# Mutating a nanobody against a bacterial toxin

The target is a bacterial toxin, possibly a single domain of it: MIVWDEKKNIKLKLERNISFETVSDIILNKQYLDILDNPSRADQNLFVIEVNKYIYAVPFIIDKESNIVLKTIFPSRKLNKKYGGKND

The starting nanobody, numbered sequentially along its chain: DVQLVESGGGLVQPGGSLRLSCAASGRTFILSTMGWFRQAPGKEREFVVAIGGNDRTYDAVSLEGRFTISRDNAKNTVYLQINSLRPEDTAVYYCASLRRLTLRPSPDADDYAYWGQGTLVTVSS

Structure prediction before any mutation:
């Protein structure tokens, strides 16, 4: 399953106008661009996703029950330079 | 842990086609990069093709596109379609899964942590 902290989700909706529901749909529809190591958190990986033509990083872990646990969503200028110009 | 079980091998005539299946267990299958390798008698294990969780595929260039990988996440299954079979395609075919989510599909067998038992494909003369 894909799971998250709903209190964090509410803050993301209010502060950044983006939600874990949107990320979950992208993951399940195979529309993420990449999975990277998280240089700041060795215990986490990052999804790279595009929403409204901008690139976001989504830190996550896999728990012992094999759930995908989403941690947060943040926009990334660095990743946008790497992934944002690849339109086919 | 991931368990992989291949099936669909058998005896086929040159020019024929065969579809192999790899049933995977594990709830993170939808993120997993899956690959196919083969090993002919007396040879080292050889990369055939791989598919990422976002359906990106990587083929061994030397196989001339005769091998097509696909995945069905609803069935936790990866398929290998082999067309225009030749006697040199005779081998045990192995399904494998990458060690880490972040590794690109790789021809290096050492990058794969989980392996099936293999299924034998024999192309008769």
């Amino acid at each position: 399953m894909i799971v998250w902290d709903e209190k964090k989700n509410i803050k993301l909706k209010l502060e950044r106008n983006i939600s874990f529901e949107t990320v979950s749909d992208i993951i399940l529809n195979k529309q993420y661009l990449d999975i990277l190591d998280n240089p700041s958190r060795a215990d986490q990986n990052l999804f790279v996703i595009e929403v409204n033509k901008y690139i976001y990083a989504v830190p996550f872990i896999i728990d012992k029950e094999s759930n995908i646990v989403l941690k947060t969503i943040f926009p990334s200028r660095k990743l946008n330079k790497k992934y944002g110009g690849k339109n086919d | 842990d991931v368990q992989l079980v291949e099936s669909g091998g058998g005896l086929v005539q040159p020019g024929g086609s065969l579809r192999l299946s790899c049933a995977a267990s594990g709830r993170t299958f939808i993120l997993s990069t899956m690959g196919w390798f083969r090993q002919a008698p007396g040879k080292e294990r050889e990369f055939v093709v791989a598919i990422g969780g976002n359906d990106r595929t990587y083929d061994a260039v030397s196989l001339e596109g005769r091998f097509t990988i696909s995945r069905d996440n609803a069935k936790n299954t990866v398929y290998l379609q082999i067309n225009s079979l030749r006697p040199e395609d005779t081998a045990v075919y192995y399904c494998a899964s990458l060690r880490r989510l972040t590794l690109r599909p790789s021809p290096d067998a050492d990058d794969y942590a989980y392996w099936g038992q293999g299924t034998l494909v024999t192309v008769s003369s």

All structures and binding effects here come from computation rather than measurement.

## The loops facing target Phe60 and Ile62

In the binder, Asp55 forms a salt bridge with target Lys30, and Leu101 rests against target Ile35 and Phe60. What does p.Asp55Tyr/p.Leu101Ser do?

Result: The pair is predicted to be strongly deleterious, and no reliable binding pose emerges. Losing the charge pair, the hydrophobic contact or both could be responsible. The starting design remains the parent, the best design so far, on which each candidate is built and judged.

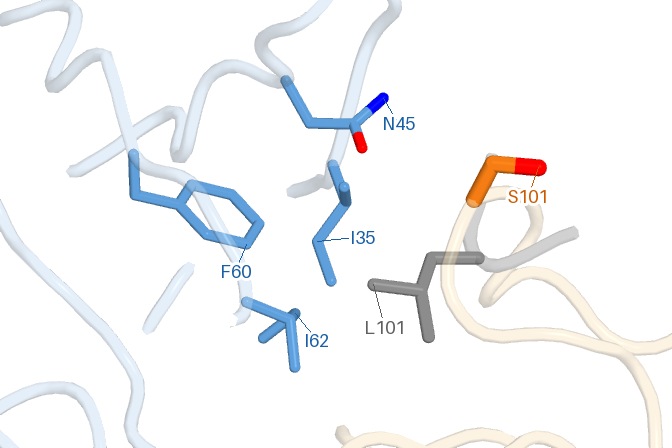
Binder p.Leu101Ser overlaid on the parent's pose, with the old side chain gray, the new one orange, and target Ile35, Phe60 and Ile62 blue. In every panel, a dashed line is a polar contact in that particular model; the text goes by what most predictions agree on, which may be fewer bonds.

Binder Thr28 touches target Ile62, while binder Thr102 lies along target Ile35, Leu36 and Asp37. How does p.Thr28Ser/p.Thr102Met fare?

Result: This candidate is computed to be unfavorable, and its placement is uncertain. Serine may lose a useful methyl contact, or methionine may be too long for its site.

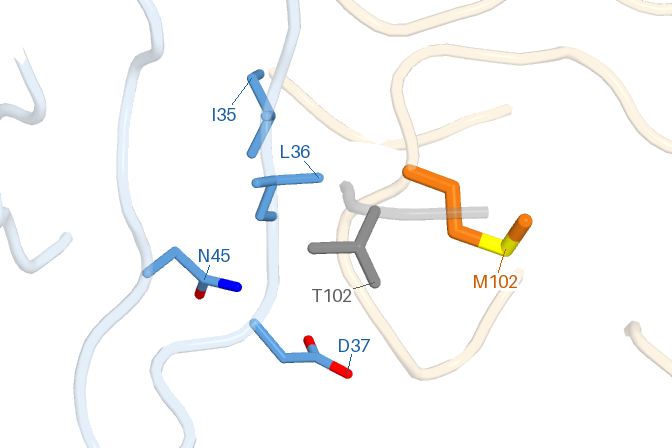
Binder p.Thr102Met beside target Ile35, Leu36 and Asp37.

Binder Asn54 leans on target Tyr32 and hydrogen-bonds to its backbone, and binder Leu101 meets target Ile35 and Phe60. What follows from p.Asn54Gly/p.Leu101Gly?

Result: The predicted effect is strongly deleterious, with no dependable pose. Glycine removes both contacting side chains and probably loosens both loops.

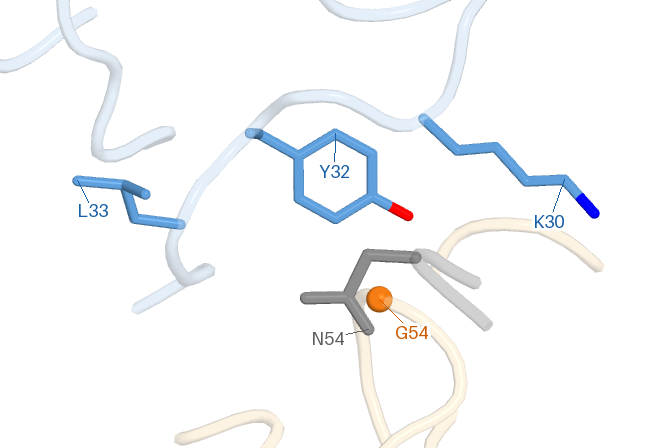
Binder p.Asn54Gly near target Lys30, Tyr32 and Leu33.

## Around target Ile68, Asp37 and Tyr32

Binder Thr28, in CDR1, sits against target Ile62. Does p.Thr28Leu make a difference?

Result: It is predicted to be neutral and is not kept. Leucine reaches target Ile68 as well as Ile62, but the added nonpolar contact brings no evident gain.

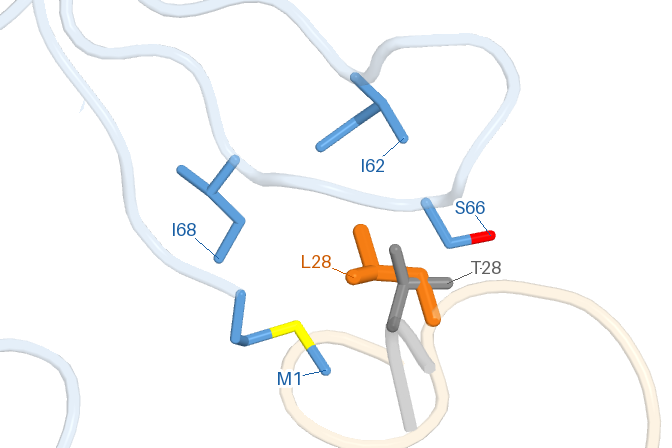
Binder p.Thr28Leu with target Ile62, Ser66 and Ile68.

Binder Ile30 only grazes target Tyr32 and Ile68, whereas binder Thr102 contacts target Ile35, Leu36 and Asp37. What happens with p.Ile30Met/p.Thr102Ser?

Result: The candidate is computed to be favorable and becomes the parent. Its Met30 settles against target Ile68, and its Ser102 keeps target Leu36 and Asp37 while adding a hydrogen bond to the latter. Flexible methionine may reach the hydrophobic surface better, and a small hydroxyl group may suit the carboxylate, but neither mutation is tested alone.

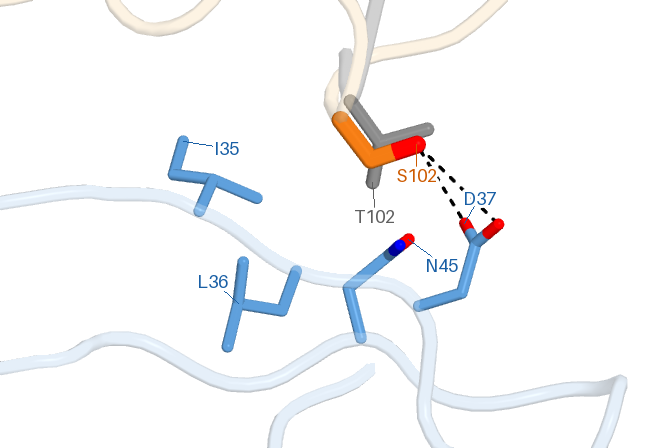
Binder p.Thr102Ser alongside target Ile35, Leu36 and Asp37.

Binder Asn54 now hydrogen-bonds to target Tyr32 through both backbone and side chain, and binder Asp55 pairs with target Lys30. What is the effect of p.Asn54Tyr/p.Asp55Gln?

Result: Together they are computed to be strongly unfavorable, leaving no trustworthy pose. Tyrosine probably cannot reproduce asparagine's hydrogen-bond geometry, and uncharged glutamine cannot form a salt bridge.

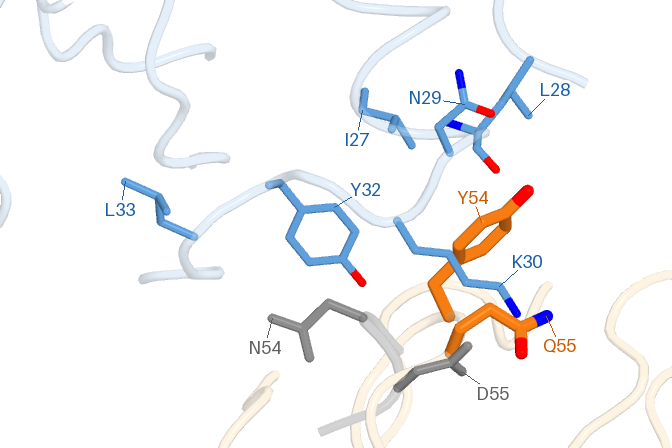
Binder p.Asn54Tyr/p.Asp55Gln superposed on the parent's pose, near target Lys30, Tyr32 and Leu33.

Binder Met30 contacts target Ile68, and binder Leu101 contacts target Phe60. How does p.Met30Ser/p.Leu101Pro compare with the parent?

Result: It is predicted to be strongly deleterious and cannot be placed reliably. Serine offers little to a nonpolar surface, while proline may distort CDR3.

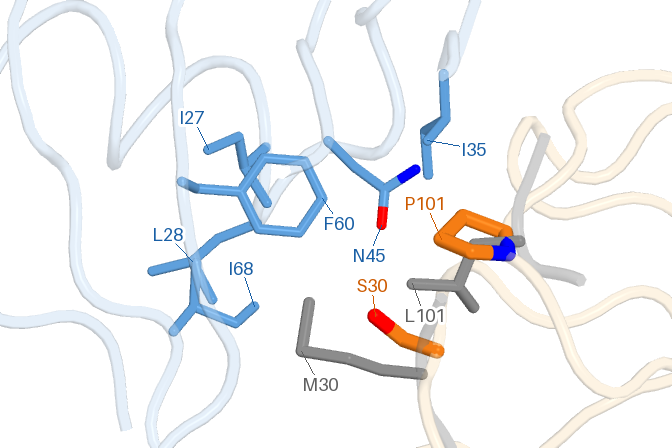
Binder p.Met30Ser/p.Leu101Pro overlaid on the parent's pose, with target Leu28, Ile35, Phe60 and Ile68.

## The target's Asp37 side and the CDR1–CDR2 face

Binder Gly52 has no lasting target contact, and binder Arg100 just brushes target Asp37. What comes of p.Gly52Ser/p.Arg100Lys?

Result: The pair is predicted to be beneficial, and both mutations carry forward. Neither new side chain gains a contact, although binder Asn54 now also touches target Lys30. A subtle shift in CDR2 is possible, but the contacts do not reveal which mutation helps.

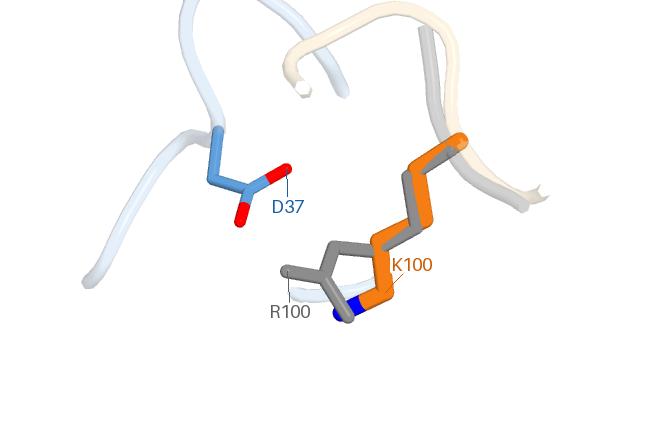
Binder p.Arg100Lys next to target Asp37.

In this parent, binder Ser102 makes only glancing contact with target Ile35. What does p.Ser102Ala change?

Result: The computed effect is neutral, so serine stays. Alanine fits against target Leu36 and Asp37, suggesting that the hydroxyl is dispensable.

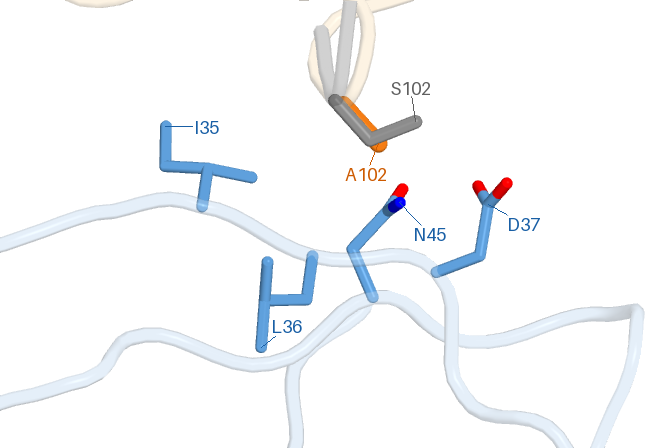
Binder p.Ser102Ala with target Ile35, Leu36 and Asp37.

Binder Leu31 nestles among target Ile35, Phe47, Phe60 and Ile68, while binder Gly53 skims target Lys30 and Tyr32. How does p.Leu31Phe/p.Gly53Trp perform?

Result: This combination is computed to be strongly unfavorable, without a credible pose. Phenylalanine may overfill the hydrophobic patch, or tryptophan may crowd CDR2 away from the target.

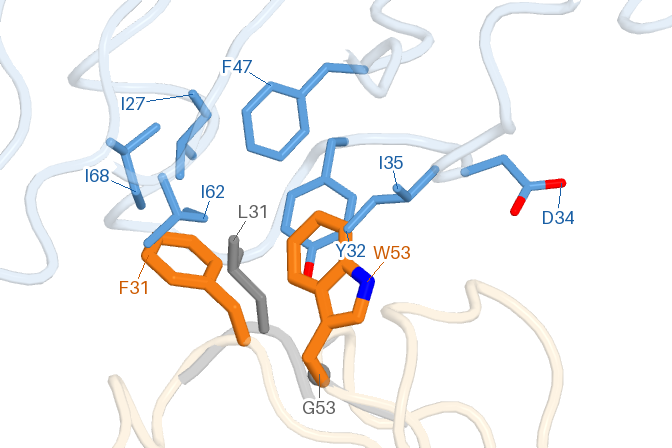
Binder p.Leu31Phe/p.Gly53Trp placed on the parent's pose, among target Tyr32, Ile35, Phe47 and Ile68.

Binder Asn54 touches target Lys30 and Tyr32 and hydrogen-bonds to the latter. What does p.Asn54Tyr do on its own?

Result: Even alone it is predicted to be strongly deleterious, with no settled pose. Since the glycine-containing candidate also fares poorly, the site likely needs asparagine's compact amide to meet the target backbone.

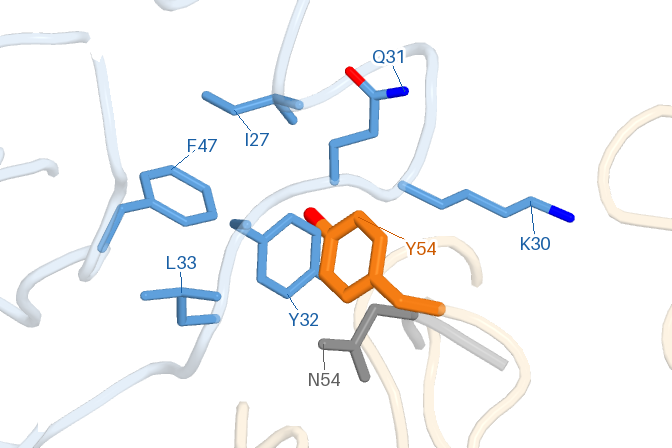
Binder p.Asn54Tyr superposed on the parent's pose, near target Lys30, Gln31 and Tyr32.

Binder Ser102 scarcely reaches target Ile35. How does an aromatic ring fare there, in p.Ser102Tyr?

Result: The mutation is computed to be unfavorable. Tyrosine lies against target Leu36 and Asp37 and hydrogen-bonds to the latter, so accommodating its bulk presumably costs more than these contacts return.

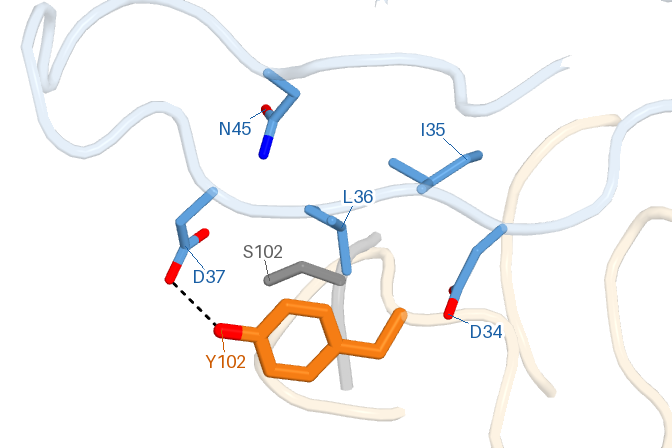
Binder p.Ser102Tyr beside target Ile35, Leu36 and Asp37.

Starting from the same faint contact with target Ile35, what about binder p.Ser102Phe?

Result: A deleterious effect is again predicted. The ring only grazes target Ile35 and Asn45, and binder Leu101 loses its contact with target Phe60. A large residue here may displace its neighbor.

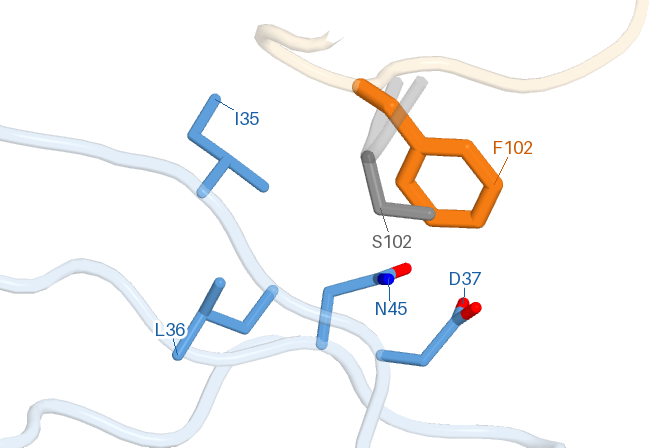
Binder p.Ser102Phe with target Ile35, Asp37 and Asn45.

Binder Arg27 lightly touches target Ser66, as binder Gly53 does target Lys30 and Tyr32. What follows from p.Arg27Trp/p.Gly53Ile?

Result: The candidate is computed to be strongly unfavorable, and its pose is unresolved. Both candidates that enlarge binder Gly53 fare badly, suggesting limited room, though each carries another mutation that could be responsible.

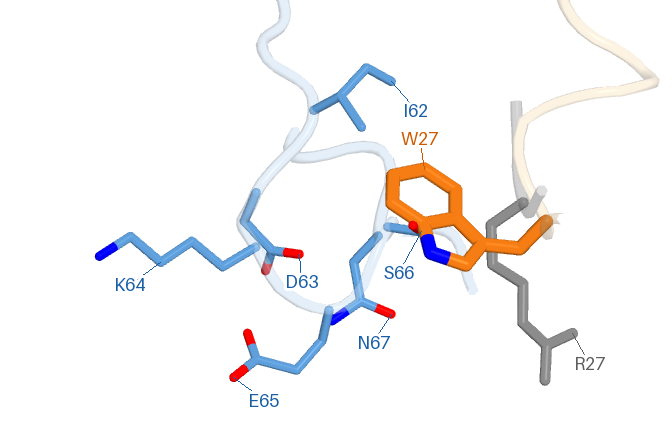
Binder p.Arg27Trp overlaid on the parent's pose, near target Asp63, Glu65 and Ser66.

## The loop flanks and target Tyr32 to Ile35

Binder Tyr58, in CDR2, makes no consistent contact with the target. Does p.Tyr58Arg matter?

Result: It is predicted to be beneficial and joins the parent. Arginine has no consistent contact either, and binder Asn54 loses the hydrogen bond from its backbone to target Tyr32. The contacts do not explain the gain.

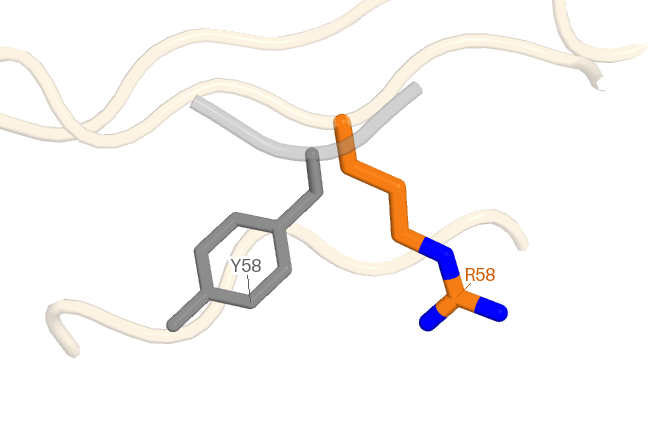
Binder p.Tyr58Arg, with no target residue close enough to draw.

Binder Arg56 hydrogen-bonds to the backbone of target Leu33, while binder Ser102 brushes target Ile35. What is the effect of p.Arg56Leu/p.Ser102Ile?

Result: The pair is computed to be unfavorable. Leucine loses the target, and isoleucine only skims target Ile35 and Asp37. Binder Asn54 regains its backbone bond and binder Leu101 reaches target Ile62, but the missing arginine bond or the added bulk may outweigh both.

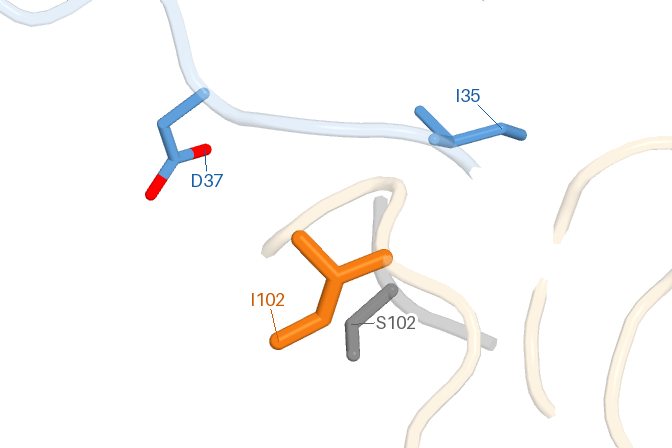
Binder p.Ser102Ile beside target Ile35 and Asp37.

Binder Pro105, in CDR3, has no stable contact with the target. How does p.Pro105Leu fare?

Result: The prediction is neutral, and proline is retained. Binder Gly53 and Asn54 gain backbone hydrogen bonds to target Tyr32, while binder Arg104 loses its salt bridge to target Asp34. These changes may cancel.

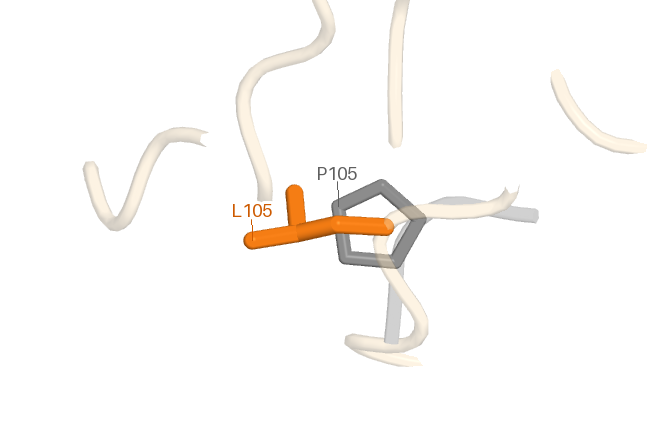
Binder p.Pro105Leu, with no target residue within drawing range.

Binder Leu31 contacts target Ile35, Phe47, Phe60 and Ile68, and binder Leu103 covers target Tyr32, Asp34 and Ile35. What happens with p.Leu31Gly/p.Leu103Met?

Result: The candidate is predicted to be strongly deleterious and has no convincing pose. Vacating the hydrophobic patch with glycine is a likely cause, although methionine may contribute.

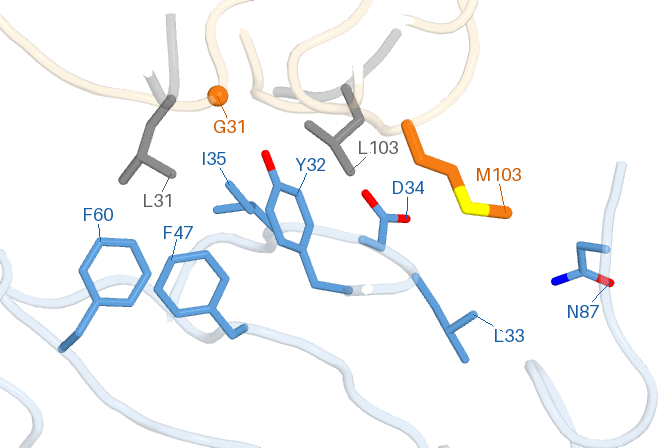
Binder p.Leu31Gly/p.Leu103Met among target Tyr32, Ile35, Phe47 and Phe60.

With binder Leu103 resting on target Tyr32, Asp34 and Ile35, what does p.Leu103Val do?

Result: Valine is computed to be favorable and is kept. It holds the same target residues, while binder Leu31 trades target Ile35 for Tyr32 and binder Asn54 recovers its backbone bond to target Tyr32. The shorter side chain may let the neighboring loops sit more comfortably.

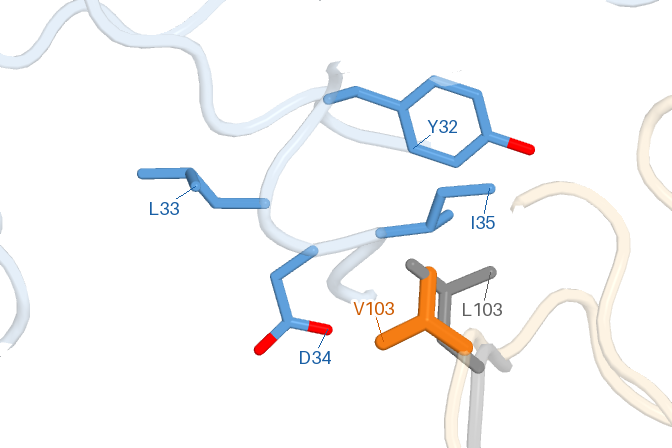
Binder p.Leu103Val against target Tyr32, Asp34 and Ile35.

## The whole interface

The best design overall carries p.Ile30Met/p.Gly52Ser/p.Tyr58Arg/p.Arg100Lys/p.Thr102Ser/p.Leu103Val. It is computed to be far more favorable than the start, with a confidently modelled interface.

Its sequence is: DVQLVESGGGLVQPGGSLRLSCAASGRTFMLSTMGWFRQAPGKEREFVVAISGNDRTRDAVSLEGRFTISRDNAKNTVYLQINSLRPEDTAVYYCASLRKLSVRPSPDADDYAYWGQGTLVTVSS

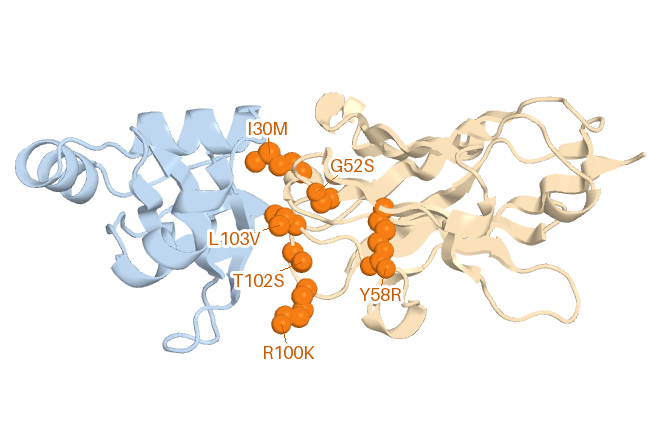
The final complex, with the target pale blue, the binder pale orange and side chains that differ from the start as orange spheres.

The predictions favor medium-sized nonpolar side chains on the target's hydrophobic surface. Binder Leu31 meets target Tyr32, Phe47, Phe60 and Ile68, binder Met30 meets target Ile2, Leu28 and Ile68, and binder Leu101 covers target Phe60. Support for each comes only from paired mutations. At binder position 103, a single mutation shows a predicted preference for valine over leucine.

Polar contacts border this patch. Binder Asn54, the best supported, hydrogen-bonds to the backbone of target Tyr32, while binder Arg56 and Thr28 bond to the backbones of target Leu33 and Ser66. Binder Asp55, Lys100 and Arg104 supply opposite charges to target Lys30, Asp37 and Asp34, respectively. Arginine is also favored at binder position 58, for no visible reason.

The predictions favor keeping binder position 102 small, as serine or alanine, and probably leaving glycine at 53. They argue against aromatic rings at binder positions 54 and 102 and, less directly, against stripping or reshaping the leucines at 31 and 101. Against this target, a close fit appears to count for more than added contacts.